The target is a 4Fe-4S ferredoxin-type domain-containing protein from Sporomusa.

Target sequence: MEKQTSPNYQKPKVLKYLCKTCSKCILICPSEAINYENDNKAFIDTKLCTACGTCKHICPEYAIRSM

Starting minibinder sequence: SSMSDVVLDALDEVANDPKTPKEVKDFARKIIRETRELAKQPDATNDDFNDSAARFVMFASKYAKENPKLKDEAREAIRKVRRRVAPAILAQ

Here is the predicted structure of the unmutated complex.
């Protein structure tokens, strides 16, 4: 059975209560998918995200999860 | 060099490139001025300087979307900033 490849199942989400607003993920995202929302917490636009995983690796608070 | 120097060098490269759109240059110069003032504060952190670079990238990204004829020039400005700043972040 072939594995289903949905663009959303591996795309990360920011757990906002853990985000310390350090901007690292925004600066390293190769598809420019990450911006701040009105609460100054990082938000990942799933339309732009390529699920590369770099932001999860760089976040010092481990706030970015595949959920 | 310090994270503030990395950010300032990147934005200076953007502001001095004649291909960079005027509004993007103007915003880069605004962020340069604000970042120099921030660097004088004894409690400024690398995250504050990362935020300076992030605000520029967000502005230039919006500009590219709103100005399709200058999209490539605005995106190149973003790449100049990412090129200098991303390695410094990854080294931290």

All structures and effects on binding described here come from computation rather than experiment.

## Round 1: position 90

The first mutation changes binder leucine 90 to tyrosine, at a site in helix 4 that rests against target Ile28 and Ile58. It is predicted to boost binding, and the variant becomes the reference, the design on which further mutations are made. Tyr90 keeps both partners, while binder Met58 gains target Ile26 and binder Gln92 gains target Lys24. The ring may cover the two isoleucines more fully than leucine does.

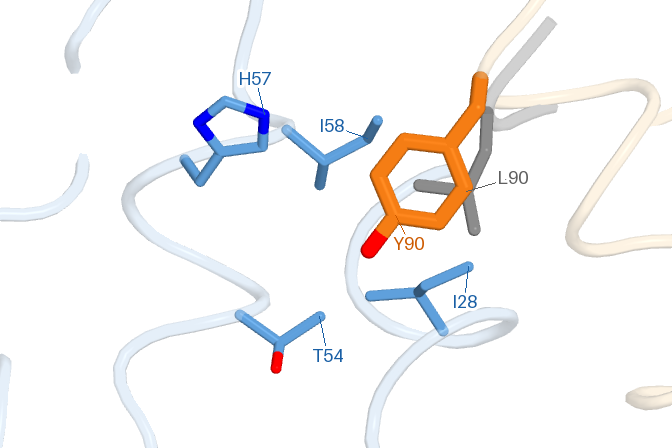
Leucine 90 (gray) to tyrosine (orange), with target Ile28, Thr54, His57 and Ile58 in blue. Throughout, dashed lines are the polar contacts of just the one model drawn; only those that persist from model to model count as bonds in the text.

## Round 2: positions 65 and 82

This round pairs lysine 65 to leucine with arginine 82 to alanine. Lys65 grazes target Leu48, and Arg82 hydrogen-bonds to the target backbone at Leu27 and Cys29. Predicted binding is greatly reduced. The binder shifts, with Leu65 against target Glu37 and Ala82 against target Leu27. Alanine cannot reproduce arginine's hydrogen bonds, a likely cause, although neither mutation is tested alone.

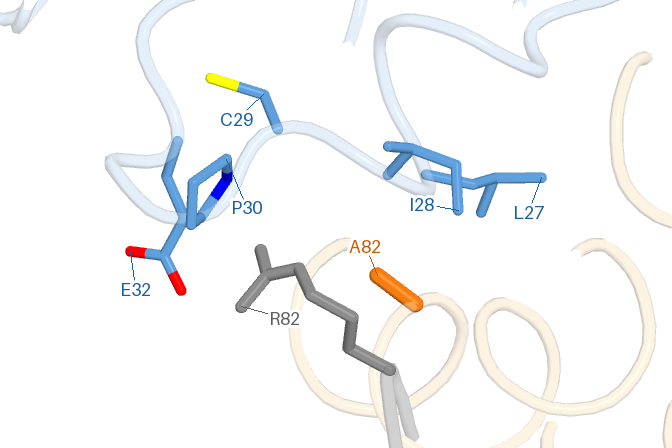
Arginine 82 to alanine, with target Leu27, Cys29 and Glu32.

## Round 3: positions 50 and 69

Asparagine 50 to tyrosine alters a contact with target Leu27, while lysine 69 to glutamate alters a loop residue with no stable target partner. The variant is inferior by the score. Tyr50 reaches target Lys24 as well as Leu27, but binder Ile78 leaves target Glu32. These contacts do not reveal which mutation is responsible.

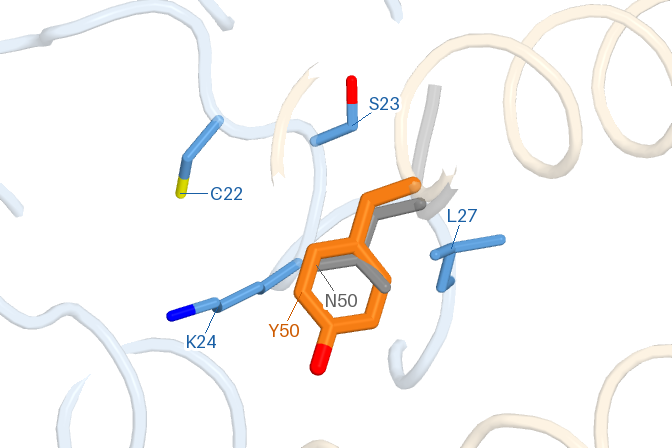
Asparagine 50 to tyrosine, with target Cys22, Ser23, Lys24 and Leu27.

## Round 4: positions 65 and 90

Lysine 65 to histidine, beside target Leu48, accompanies tyrosine 90 to leucine, over target Ile28 and Ile58. The pair is predicted to diminish binding. His65 makes no lasting contact, Leu90 retains only Ile28, and binder Ser61 loses its hydrogen bond to target Glu32. Undoing the first round's mutation could account for the decline.

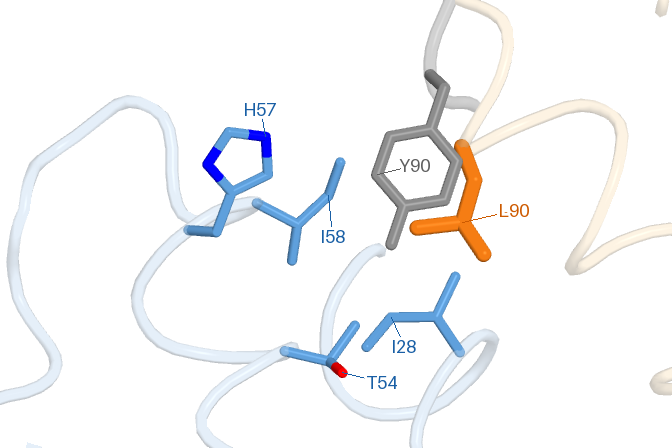
Tyrosine 90 to leucine, with target Ile28 and Ile58.

## Round 5: positions 58 and 90

Methionine 58 to asparagine is combined with tyrosine 90 to leucine. Met58 lies across target Ile26, Asn35 and Tyr36, and Tyr90 covers target Ile28 and Ile58. The variant is predicted to bind much more weakly. Asn58 only brushes Asn35 and Tyr36, and Leu90 misses Ile58, suggesting that hydrophobic packing suffers at two sites at once.

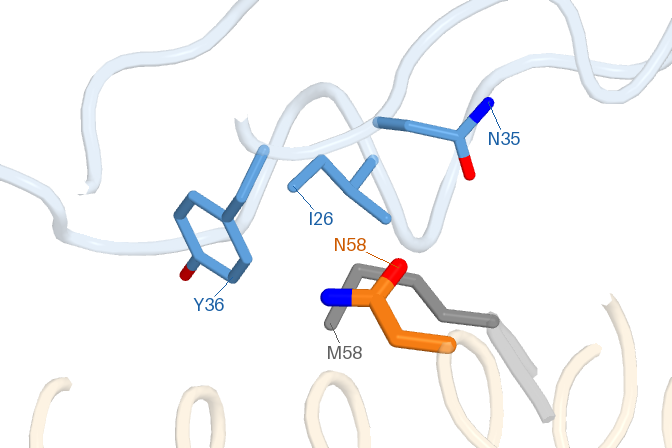
Methionine 58 to asparagine, with target Ile26, Asn35 and Tyr36.

## Round 6: positions 65 and 89

Lysine 65 to asparagine, near target Leu48, comes with isoleucine 89 to phenylalanine. Ile89 touches target Lys24, Leu27 and Ile58. Predicted binding is sharply reduced. Asn65 has no stable partner, Phe89 meets target Ile28 and Ile58, and binder Asn50 and Ala54 come away from target Leu27. The rigid ring may be what displaces the binder.

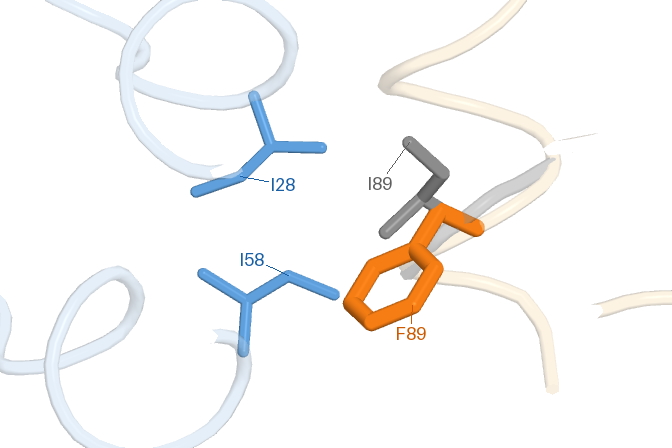
Isoleucine 89 to phenylalanine, with target Ile28 and Ile58 and the old binder superimposed on the new pose.

## Round 7: positions 85 and 92

The mutations are valine 85 to tryptophan and glutamine 92 to tryptophan, replacing residues that touch target Leu27 and Lys24, respectively. The result is far inferior by the score. Trp85 still meets Leu27, but Trp92 finds no regular partner, and the binder moves, separating its Asn50 and Ala53 from Leu27. An indole at position 85 is probably too bulky for the original arrangement.

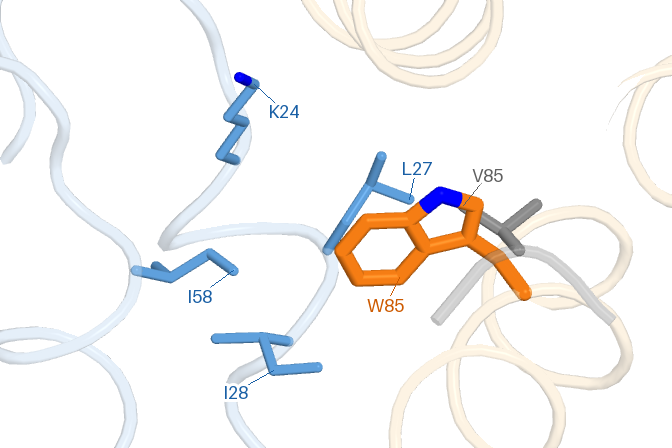
Valine 85 to tryptophan, with target Lys24, Leu27, Ile28 and Ile58.

## Round 8: positions 73 and 90

Glutamate 73 to proline, at a site without steady target contact, joins tyrosine 90 to leucine, over target Ile28 and Ile58. Predicted binding is reduced. Leu90 again loses Ile58, and the pose changes, bringing salt bridges from binder Asp47 and Arg79 to target Lys24 and Glu32, respectively. Proline might disturb helix 4, but removing the tyrosine may be explanation enough.

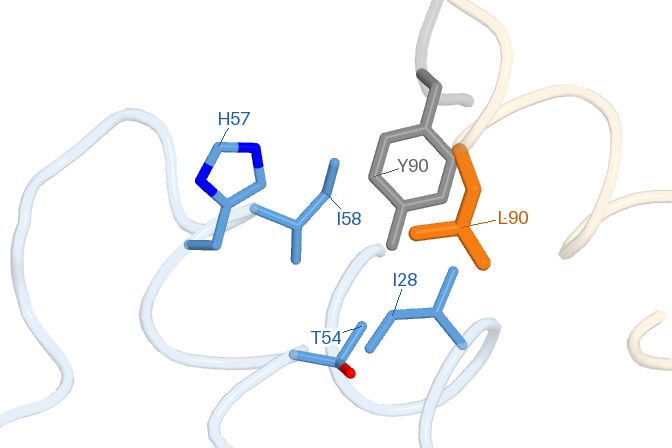
Tyrosine 90 to leucine, with target Ile28, Thr54, His57 and Ile58.

## Round 9: positions 53 and 82

Alanine 53 to histidine is tried with arginine 82 to glutamine. Ala53 sits against target Leu27, and Arg82 bonds to the target backbone at Leu27 and Cys29. Together they are predicted to diminish binding severely. The binder cannot be placed reliably, so its new contacts are unknown. Crowding at position 53 and the loss of arginine's reach are both plausible causes.

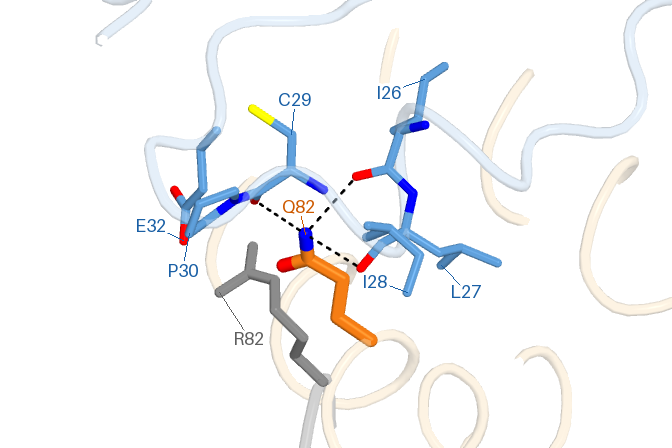
Arginine 82 to glutamine, with target Leu27, Cys29 and Pro30.

## Round 10: position 58

Methionine 58 to threonine is the sole mutation, at the contact with target Ile26, Asn35 and Tyr36. The variant is predicted to bind more weakly. Thr58 loses Ile26 and scarcely reaches the other two, and new contacts elsewhere do not compensate. As with asparagine, a short polar side chain seems unable to span the surface that methionine covers.

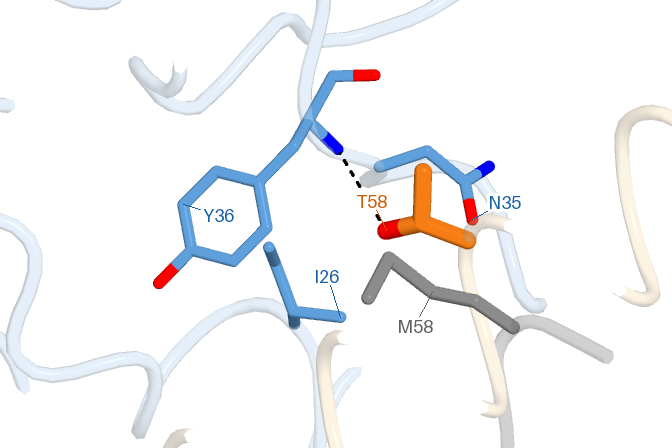
Methionine 58 to threonine, with target Ile26, Asn35 and Tyr36.

## Round 11: positions 75 and 86

Next come arginine 75 to tryptophan and alanine 86 to glycine. Arg75 forms a salt bridge with target Glu32, and Ala86 lightly touches target Ile28. Predicted binding is greatly reduced. In an altered pose, Trp75 lies against target Asn35 and Gly86 skims target Leu27 and Ile28. Binder Arg79 now pairs with Glu32, so exchanging that salt bridge may pull the binder out of position, while glycine may loosen the helix.

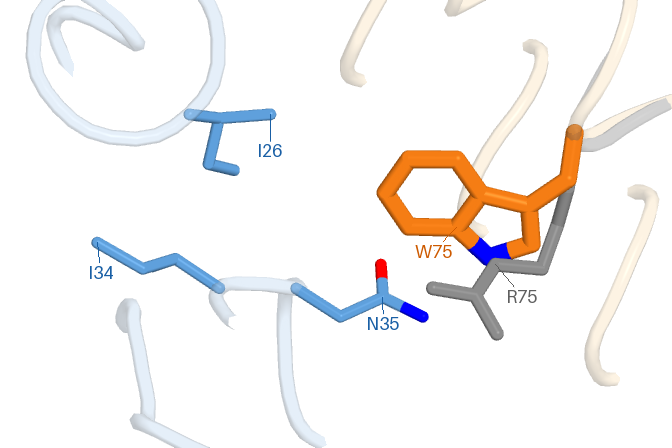
Arginine 75 to tryptophan, with target Ile26, Ile34 and Asn35 and the old binder superimposed on the new pose.

## Round 12: positions 53 and 54

Alanine 53 to glutamate and alanine 54 to valine change neighbours in helix 3. Both alanines contact target Leu27, and Ala54 also meets target Ile26. The variant is far inferior by the score, and no dependable model of the complex emerges. Together with round 9, this suggests that the helix lies too close to the target to accept larger side chains here.

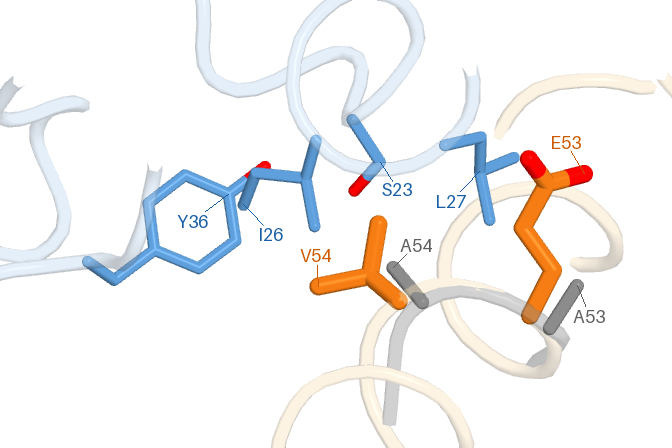
Alanine 53 to glutamate and alanine 54 to valine, overlaid on the earlier pose, with target Ser23, Ile26, Leu27 and Tyr36.

## Round 13: positions 90 and 92

Tyrosine 90 to tryptophan, over target Ile28 and Ile58, accompanies glutamine 92 to tyrosine, beside target Lys24. The combination is predicted to diminish binding. Trp90 keeps both isoleucines and adds target His57, whereas Tyr92 loses Lys24. That loss may outweigh the broader contact, or tryptophan may simply fit less well.

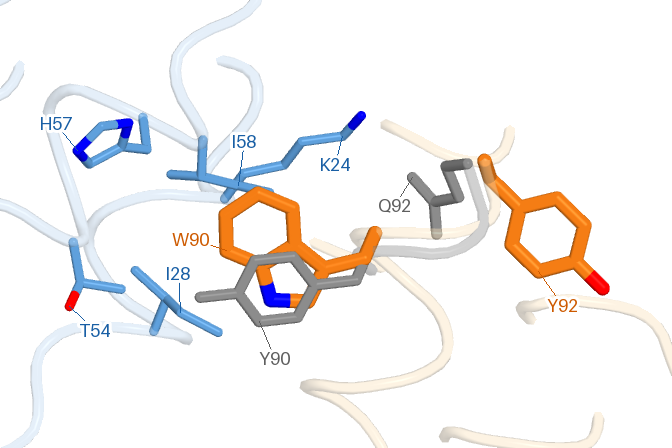
Tyrosine 90 to tryptophan and glutamine 92 to tyrosine, with target Lys24, Ile28, His57 and Ile58.

## Round 14: positions 47 and 51

Aspartate 47 to isoleucine is paired with aspartate 51 to histidine in helix 3. Asp47 contacts target Cys22, and Asp51 grazes target Ser23 and Tyr36. Predicted binding is improved, and both mutations enter the reference. Ile47 keeps Cys22, His51 settles against Tyr36, and binder Asn50 gains a hydrogen bond to the Cys22 backbone, although binder Ser61 loses its bond to target Glu32. This uncharged patch may suit less polar neighbours better than carboxylates, but the two contributions cannot be separated.

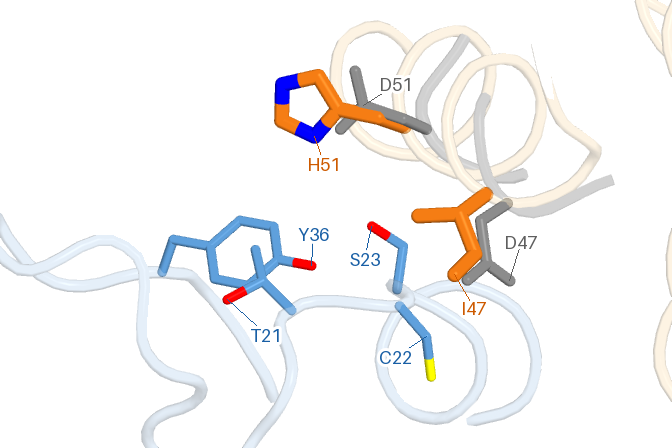
Aspartate 47 to isoleucine and aspartate 51 to histidine, with target Cys22, Ser23 and Tyr36.

## Round 15: positions 47 and 89

Isoleucine 47 to glutamate, at target Cys22, comes with isoleucine 89 to tyrosine. Ile89 now touches target Lys24, Leu27, Ile28 and Ile58. The variant is predicted to bind far more weakly. Glu47 retains Cys22, but Tyr89 loses both isoleucines, and binder Gln92 leaves Lys24. The restored charge and another aromatic ring at position 89 may both contribute.

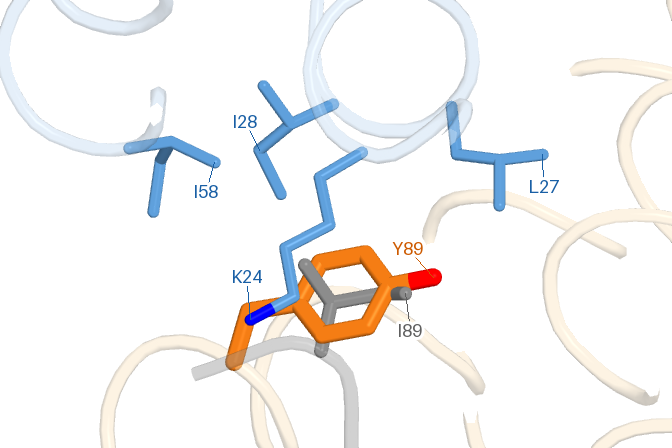
Isoleucine 89 to tyrosine, with target Lys24, Leu27, Ile28 and Ile58.

## Round 16: positions 28 and 89

Binder alanine 28 to isoleucine, at a helix 2 site with no stable target contact, joins isoleucine 89 to leucine, among target Lys24, Leu27, Ile28 and Ile58. The variant is predicted to bind more tightly and becomes the reference. Leu89 rests on Leu27 and forms a backbone hydrogen bond to Lys24, while binder Ile28 stays out of the interface. Leucine may seat the helix better, although an indirect effect from position 28 is also possible.

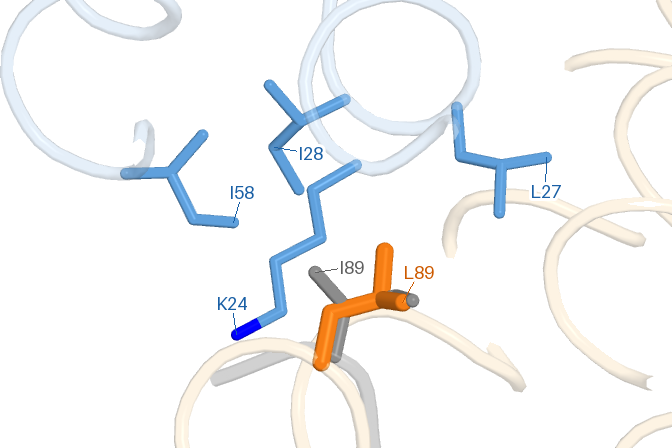
Isoleucine 89 to leucine, with target Lys24, Leu27, Ile28 and Ile58.

## The resulting design

The best design overall is that of round 16, which carries binder Ile28, Ile47, His51, Leu89 and Tyr90. It is far superior to the start by the score, and its interface is modelled with confidence.

Final sequence: SSMSDVVLDALDEVANDPKTPKEVKDFIRKIIRETRELAKQPDATNIDFNHSAARFVMFASKYAKENPKLKDEAREAIRKVRRRVAPALYAQ

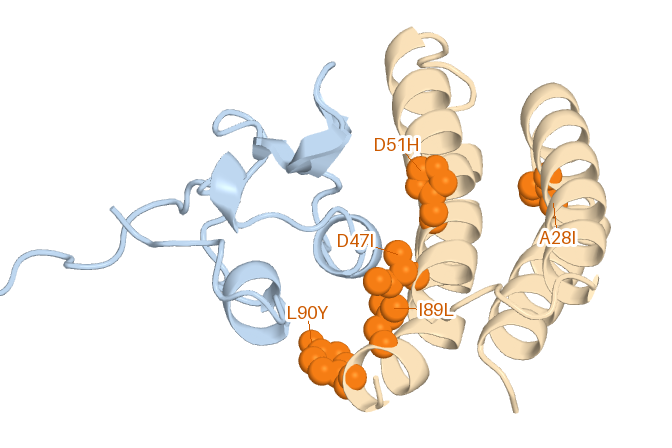
The final complex, with the target pale blue, the binder pale orange and side chains changed from the start as orange spheres.

The predictions favor a binder whose helices 3 and 4 close around target Leu27, with small side chains at positions 53 and 54 and an aliphatic one at 89. On either side, they favor tyrosine at 90 over target Ile28 and Ile58, and a long, flexible methionine at 58 across target Ile26, Asn35 and Tyr36. Near target Cys22 and Tyr36, the binder pair Ile47 and His51 is preferred to two aspartates.

The modelled polar anchors are binder Arg82 and Asn50, which hydrogen-bond to the target backbone, and binder Arg75, which pairs with target Glu32. Binder Gln92 also appears worth keeping against target Lys24. The predictions argue against replacing either arginine, enlarging positions 53 and 54, placing aromatic rings at 85, 89 or 92, or putting a short polar residue at 58, although only the last of these warnings is backed by a mutation tested alone.